# Fitting an antibody to the loops and helix of Brugia Bm3989

This site on Bm3989, a Brugia protein, posed a mixed chemical problem. Exposed hydrophobic side chains lay beside a loop crowded with charges and amides, next to a helix bearing both aromatic and polar groups. An antibody had to cover the greasy parts while leaving buried polar atoms with partners.

Target sequence, possibly a single domain: MTLYAIQKSSTSINLGITTKHICAICGDRASGKHYGVYSCEGCKGFFKRTVRKDLIYLCRENRNCIIDKRQRNRCQYCRYHKCQSMGMKREGHFL

Starting antibody Fv: VH: QVQLQQWGAGLLKPSETLSLTCGVYGESLSKHAWSWVRQPPGKRLEWIGEINSRGNPLYHPSLKSRVTISLDMSKNQFSLNLTSVTAADTAVYFCARIDGRRLDGLDPWGQGTLVTVSS VL: DIQMTQSPSFVSASVGDRVTITCRASQGISNALAWYQQKPGKAPKLVIYAASSLASGVPSRFSGSGSGTEFTLTISSLQPEDFATYYCQHLFIGGSFGQGTKLEIK

In silico complex, binder last:
């Protein structure tokens, strides 16, 4: 749960990204602050779908699966757990 | 065979902080997730929260602003702090192991600690 | 949030009777359901996990069934030590409990 980059330069690679932040959930490149947490588009969409559709998940292991950019899809339970633990909130609004 | 034993102060005044510790014997904390559950007198069991072996907690929304669950890996213990208690927090508090191989059934449980918040 | 509703709230029965207790979830939970036995002044004890699997050390007169939203706990021939309160719990994040079913001697 390390925030690696507080980027002061507005210059980025020609991908339209002006600030470098790390997804607090999986460590991928964050696209911004979503549901109160710097997160990538993948974790943003995952959390949105989960709360909007009231999805429920089970962990087939011990609730401690590694959630990184390579393995974030291997356990939806642990991914959602980490979304919540890192502070993602539905709290009446993302809109 | 895993045993959980809990301790902490059982009589509190309003606004104090409830602090309980659960010692885990016979198994490392790193193998499972761990939970606190409470039972107000004459009422149903209420999940308070849990913490996984990576130190990531989750809490019941109604308690989230007041509750902290923590691991101490060096002592093989986990703890519950609940701040700003009121009479509504009077309950028996239990620690328990979440056994993922049993689809997260709670087994074993600590012996329970009655916490009474005086008027 | 998944709400767990038990019925009946209270059972009066005799030693040797067959007793069935039900638990209903407000949405489908597959087989992610546990049953606990609690005696006064004691911690709950896991009886059934995964809806139908018997926990270690629990007598075979206990059985669980169901999937989805409807679940039952059955005690085929009550013994004196079976008089207790029984709780169901779903096993997802935030695992809430049913309100309990008190089983007492007639």
């Amino acid at each position: 749960m390390t925030l690696y980059a507080i980027q002061k330069s507005s210059t980025s690679i020609n991908l339209g990204i002006t600030t470098k932040h790390i997804c607090a959930i999986c460590g991928d490149r964050a696209s911004g602050k979503h549901y109160g947490v710097y997160s990538c588009e993948g974790c943003k969409g995952f959390f949105k779908r989960t709360v909007r559709k009231d999805l429920i998940y089970l962990c087939r292991e011990n609730r401690n699966c590694i959630i990184d950019k390579r393995q974030r899809n291997r356990c939806q339970y642990c991914r959602y757990h980490k979304c919540q633990s890192m502070g993602m909130k539905r709290e009446g609004h993302f809109l | 065979q895993v045993q959980l034993q809990q301790w902490g102060a059982g009589l509190l005044k309003p606004s104090e902080t409830l602090s309980l510790t659960c010692g885990v014997y016979g198994e490392s904390l790193s193998k499972h997730a761990w939970s606190w559950v409470r039972q107000p007198p004459g009422k149903r069991l209420e999940w308070i929260g849990e913490i996984n072996s990576r130190g990531n907690p989750l809490y019941h929304p109604s308690l989230k602003s007041r509750v902290t669950i923590s691991l101490d890996m060096s002592k093989n213990q986990f703890s519950l702090n609940l701040t700003s208690v009121t009479a509504a927090d009077t309950a028996v508090y239990f620690c328990a192991r979440i056994d993922g191989r049993r689809l997260d059934g709670l087994d074993p449980w600590g012996q329970g600690t009655l916490v009474t918040v005086s008027s | 949030d998944i709400q767990m509703t038990q019925s009946p709230s209270f059972v009066s029965a005799s030693v040797g009777d067959r007793v069935t207790i039900t638990c209903r979830a407000s949405q489908g939970i597959s087989n992610a359901l546990a049953w606990y036995q609690q005696k006064p002044g004691k911690a709950p004890k896991l009886v059934i996990y995964a809806a139908s699997s018997l926990a270690s050390g629990v007598p075979s007169r206990f059985s669980g069934s169901g999937s989805g939203t409807e679940f039952t706990l059955t005690i085929s021939s009550l013994q004196p030590e079976d008089f207790a309160t029984y709780y169901c719990q779903h096993l997802f994040i935030g695992g809430s409990f049913g309100q309990g079913t008190k089983l007492e001697i007639k």

Numbering runs sequentially along each chain. All structures and outcomes here came from computation, and none was checked by experiment.

## Trial 1: heavy N52I and light G28R

In the starting design, which served as the first lead, heavy N52 hydrogen-bonded to the backbone of target R63, and light G28 grazed target I56. Replacing them with isoleucine and arginine was predicted to impair binding. No reliable pose emerged. Isoleucine cannot make that side-chain hydrogen bond, but either replacement could have been responsible.

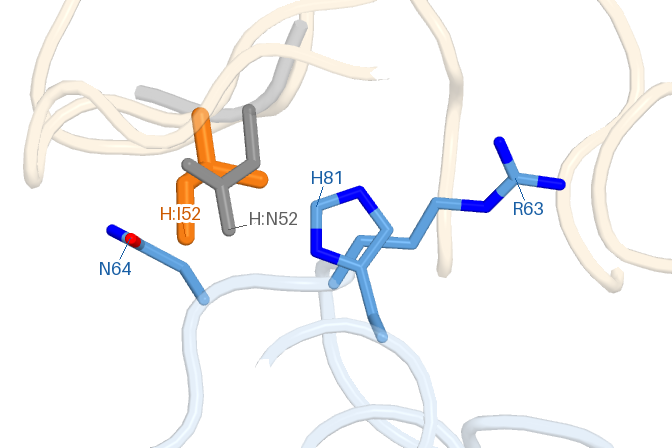
Heavy N52I near target R63, N64 and H81, with the old side chain gray, the new one orange and target residues blue. The close-ups each come from a single predicted structure, whose polar contacts are dashed; a bond that most other predictions lack is treated as absent in the text.

## Trial 2: heavy I98R, heavy D104T and light F92M

Heavy I98 and D104 both lay against target R63, the aspartate forming a salt bridge, while light F92 covered target I56, Y57 and L58. With arginine, threonine and methionine in their respective places, the variant underperformed badly in silico. Its placement was uncertain. A new arginine beside R63 might have been repelled, although the three effects could not be separated.

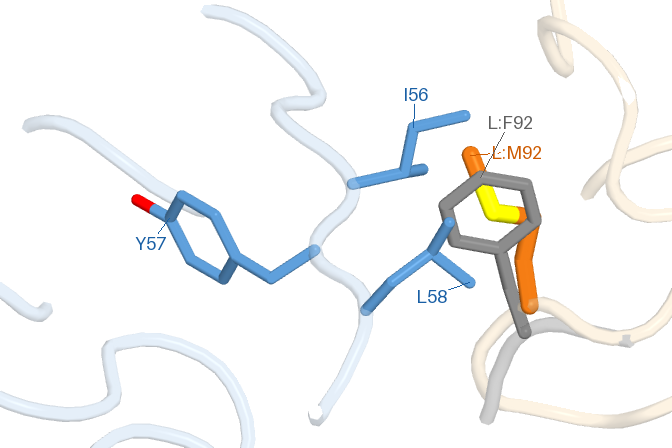
Light F92M overlaid on the earlier pose, with target I56, Y57 and L58.

## Trial 3: heavy S53R and heavy L58F

Heavy S53 hydrogen-bonded to target N64, and heavy L58 rested on target H81 and Q84. Enlarging them to arginine and phenylalanine was expected to reduce affinity. Without a dependable pose, crowding at either position remained only a guess.

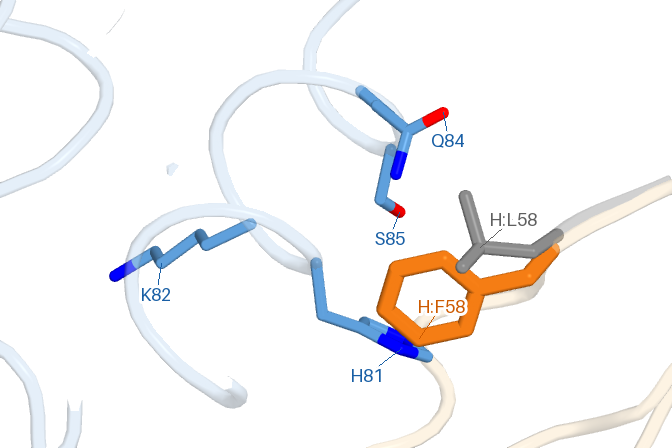
Heavy L58F overlaid on the earlier pose, with target H81, K82, Q84 and S85.

## Trial 4: heavy N56L, heavy L103P and light I29V

Heavy N56 brushed target H81 and S85, heavy L103 had no lasting contact, and light I29 leaned on target I56. Leucine, proline and valine went in, respectively. The combination was predicted to improve binding and became the current lead.

Heavy L56 packed against target K82 and hydrogen-bonded through its backbone to H81. Heavy P103 just reached target L58, and light V29 let go of I56, which light Q27 now touched. Heavy R102 gained a salt bridge to target E61, and heavy R54 a hydrogen bond to N64. Leucine may have suited the aliphatic stem of K82, and proline may have stiffened CDR-H3, but neither was tested alone.

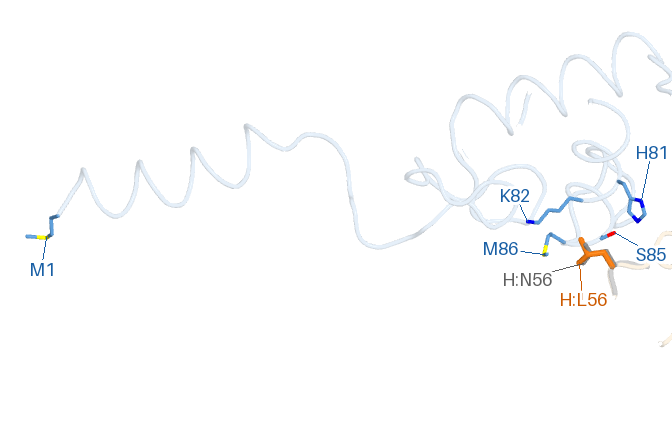
Heavy N56L with target H81, K82, S85 and M86.

## Trial 5: heavy L58R, heavy P103L and light L91I

Heavy L58, lying on target H81 and Q84, became arginine. Heavy P103, skimming target L58, reverted to leucine, and light L91, loosely touching target L58 and R63, became isoleucine. The predicted effect was strongly negative. No convincing complex formed, so the cause stayed open, though a positive charge near target H81 and K82 was one suspect.

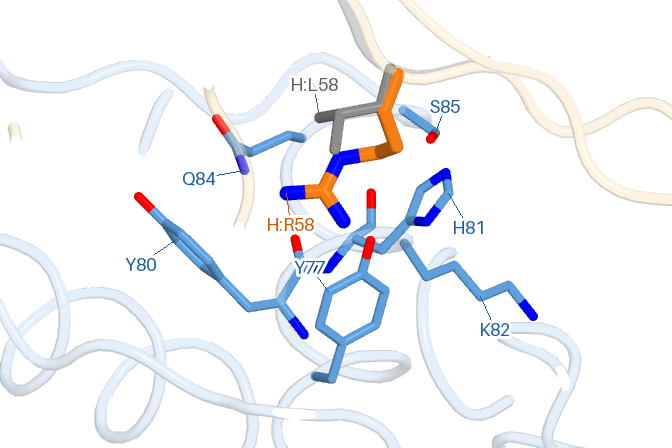
Heavy L58R overlaid on the earlier pose, with target Y77, H81, K82 and Q84.

## Trial 6: light A32D

Light A32, in CDR-L1, sat against target L58. Aspartate here was predicted to destabilize the complex severely. The pose became unreliable, probably because a carboxylate pressed against leucine would shed water without finding a polar partner.

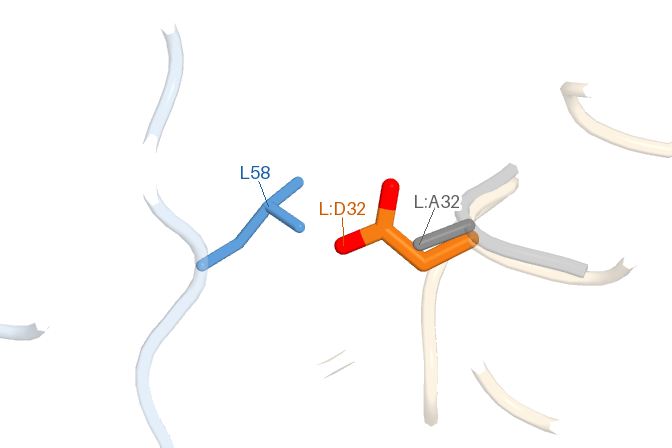
Light A32D overlaid on the earlier pose, with target L58.

## Trial 7: light F92D

The ring of light F92, in CDR-L3, spanned target I56, Y57 and L58. With aspartate in its place, the design underperformed in silico. Of those contacts only I56 survived. Farther off, heavy E50 lost its bonds to target R63 and Y77, and heavy R54 its hydrogen bond to N64. A short, charged side chain apparently covered this patch poorly and let the interface shift.

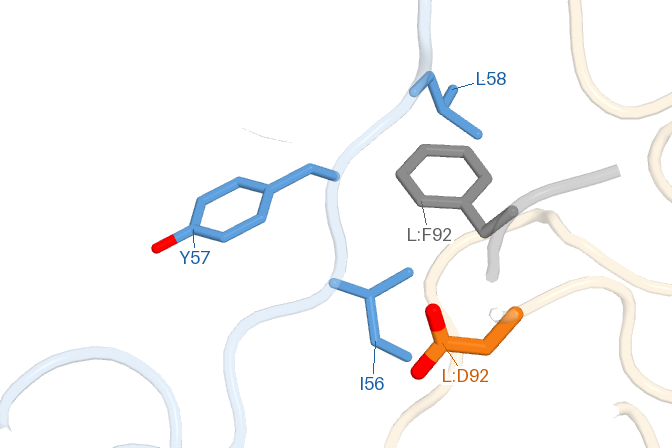
Light F92D with target I56, Y57 and L58.

## Trial 8: heavy L58M

Heavy L58, in CDR-H2, met the target helix at H81 and Q84. Methionine was expected to enhance affinity, and this variant took over as the current lead. It kept both contacts and added target Y77, while light I93 gained packing against target Y57. A flexible, unbranched chain probably followed the helix more closely, without the bulk of phenylalanine or the charge of arginine, both tried only in combinations.

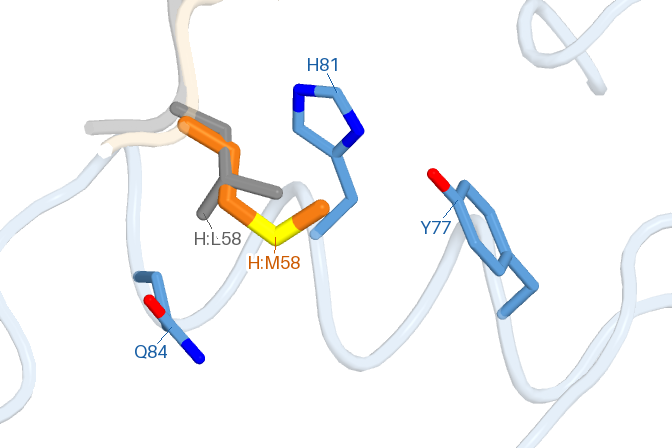
Heavy L58M with target Y77, H81 and Q84.

## Trial 9: heavy E50L and light N31H

Heavy E50 formed a salt bridge with target R63, hydrogen-bonded to Y77 and touched H81, whereas light N31 only grazed target R60. Leucine and histidine, respectively, were predicted to impair binding sharply. No trustworthy pose remained. Depriving R63 and Y77 of their polar partner seemed the likelier cause, though the histidine could have contributed.

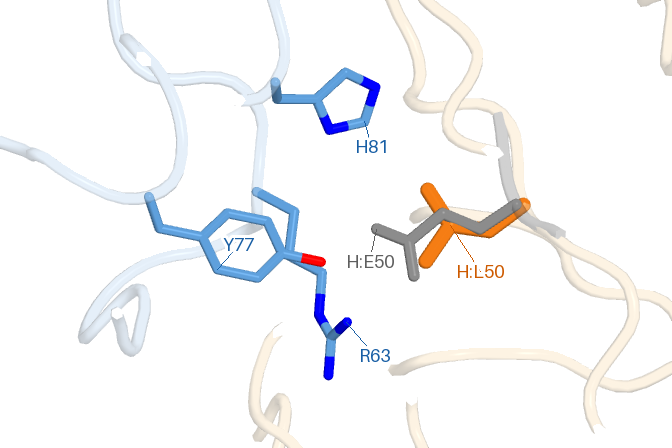
Heavy E50L overlaid on the earlier pose, with target R63, Y77 and H81.

## Trial 10: light F92V

Light F92, still across target I56, Y57 and L58, was replaced by valine. The predicted effect was negative. Like aspartate, valine reached only I56. Light L91 gained a backbone hydrogen bond to target R63, but light I93 lost one to Y57, light Q27 left I56, and heavy M58 left Y77. Hydrophobicity alone seemed insufficient, and the position probably needed the ring's breadth.

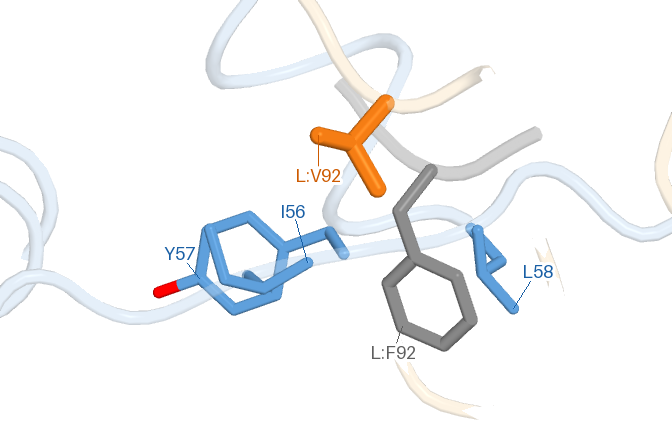
Light F92V with target I56, Y57 and L58.

## Trial 11: heavy H32R and light G94Y

Neither heavy H32 nor light G94 made a persistent contact with the target. With arginine and tyrosine, respectively, the design outperformed the current lead in silico and replaced it. Light Y94 hydrogen-bonded to target Y80 and Q84, while heavy R32 merely brushed N62. Heavy N52 gained contact with target H81, and heavy M58 lost Q84. Tyrosine's reach to unused polar groups offered a plausible explanation, but its share was not isolated.

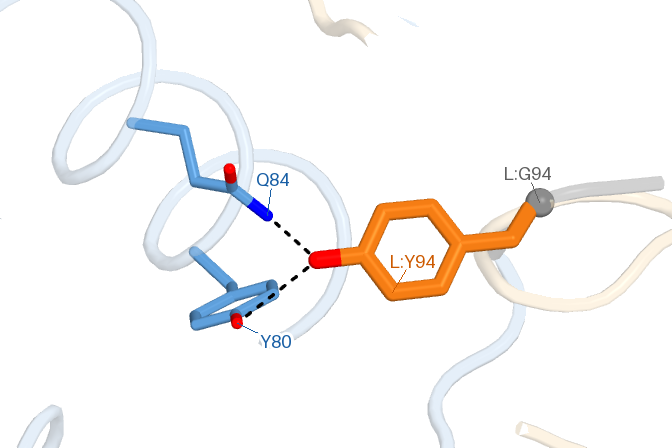
Light G94Y with target Y80 and Q84.

## Trial 12: heavy A33E

Heavy A33, in CDR-H1, lay against target R63. Glutamate was expected to reduce affinity greatly. The variant could not be placed with confidence. Although an acid might pair with arginine, heavy E50 and D104 already did so, and another may have brought crowding and repulsion.

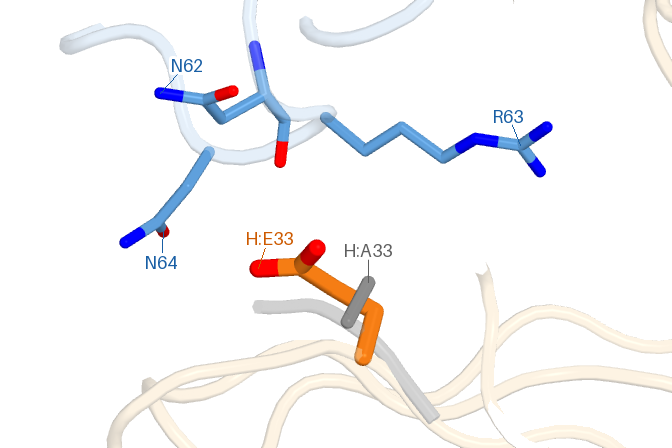
Heavy A33E with target N62, R63 and N64.

## Trial 13: heavy L56A

Heavy L56 packed against target K82 and S85, with a backbone hydrogen bond to H81. Trimming it to alanine was predicted to destabilize the complex. The backbone bond persisted, but the packing vanished, as did heavy N52's contact with H81 and heavy P57's backbone bond to S85. This suggested that leucine's side chain helped seat CDR-H2 on the helix.

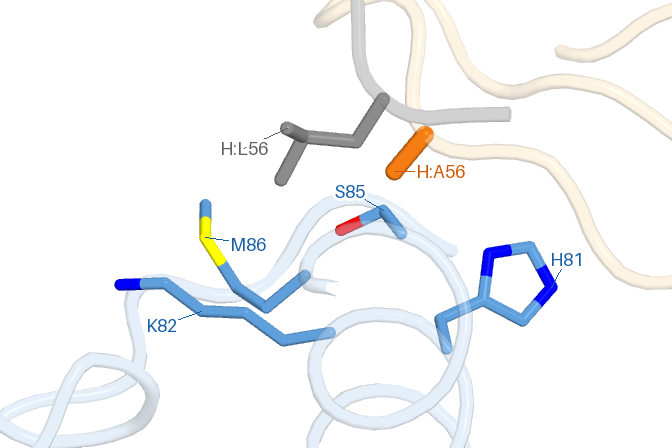
Heavy L56A with target H81, K82, S85 and M86.

## Trial 14: heavy N52H, heavy I98D and light S30F

Heavy N52 hydrogen-bonded to the backbone of target R63 and touched N64 and H81. Heavy I98 flanked R63, and light S30 skimmed target L58 and R60. Histidine, aspartate and phenylalanine, respectively, had a large negative predicted effect. The pose was unresolved. Both charges had now fared badly at heavy 98, consistent with a nonpolar preference, but always alongside other replacements.

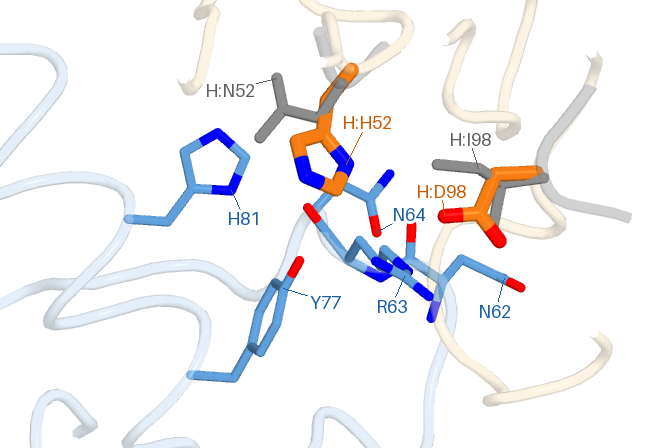
Heavy N52H and I98D overlaid on the earlier pose, with target N62, R63, N64 and H81.

## Trial 15: heavy D104G

Heavy D104, in CDR-H3, formed a salt bridge with target R63. Glycine was predicted to improve binding and was carried forward. Its backbone hydrogen-bonded to R63 and to the backbone of target E61. Heavy S53 gained a backbone bond to target N64, and heavy R54 engaged C65 and I66, while heavy A33 and N52 released R63 and N52 also left H81.

Glycine probably let the loop approach closely enough for main-chain bonding, while heavy E50 still paired with R63. Threonine, tried with other replacements in trial 2, would not have offered that freedom.

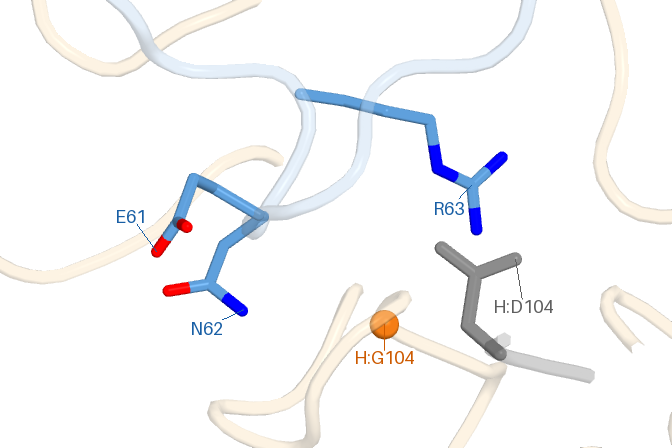
Heavy D104G with target E61, N62 and R63.

## What the predictions favored

The best design carried heavy H32R, N56L, L58M, L103P and D104G, with light I29V and G94Y. It far outperformed the start in silico, and its interface was modelled with confidence.

Final sequence: VH: QVQLQQWGAGLLKPSETLSLTCGVYGESLSKRAWSWVRQPPGKRLEWIGEINSRGLPMYHPSLKSRVTISLDMSKNQFSLNLTSVTAADTAVYFCARIDGRRPGGLDPWGQGTLVTVSS VL: DIQMTQSPSFVSASVGDRVTITCRASQGVSNALAWYQQKPGKAPKLVIYAASSLASGVPSRFSGSGSGTEFTLTISSLQPEDFATYYCQHLFIYGSFGQGTKLEIK

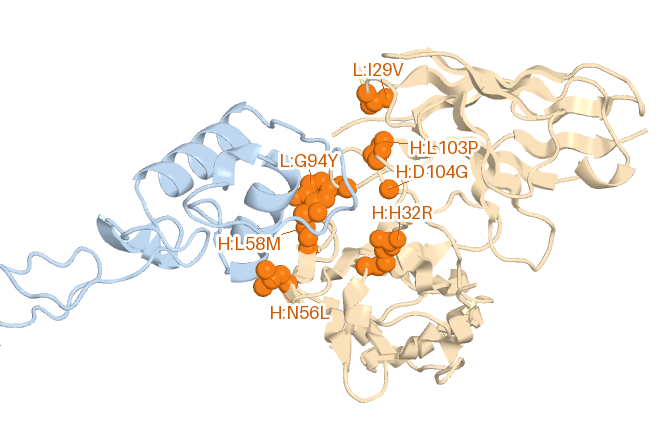
The final complex, with the target pale blue, the binder pale orange and side chains differing from the start as orange spheres.

Over target I56, Y57 and L58, the predictions favored nonpolar cover: a broad ring at light 92 and alanine at light 32, with light I93 bridging toward target Y77 and Y80. Along the helix, they favored leucine at heavy 56 and flexible methionine at heavy 58. Less certainly, they supported tyrosine at light 94, bonded to target Q84.

Around target R63, the preferred arrangement kept an acid at heavy 50, nonpolar residues at heavy 33 and 98, and glycine at heavy 104. Heavy R102 paired with target E61, and heavy N52, S53 and R54 gathered around N64. The predictions argued against putting acids on the hydrophobic patch, shrinking light 92 or heavy 56, and crowding another carboxylate against R63.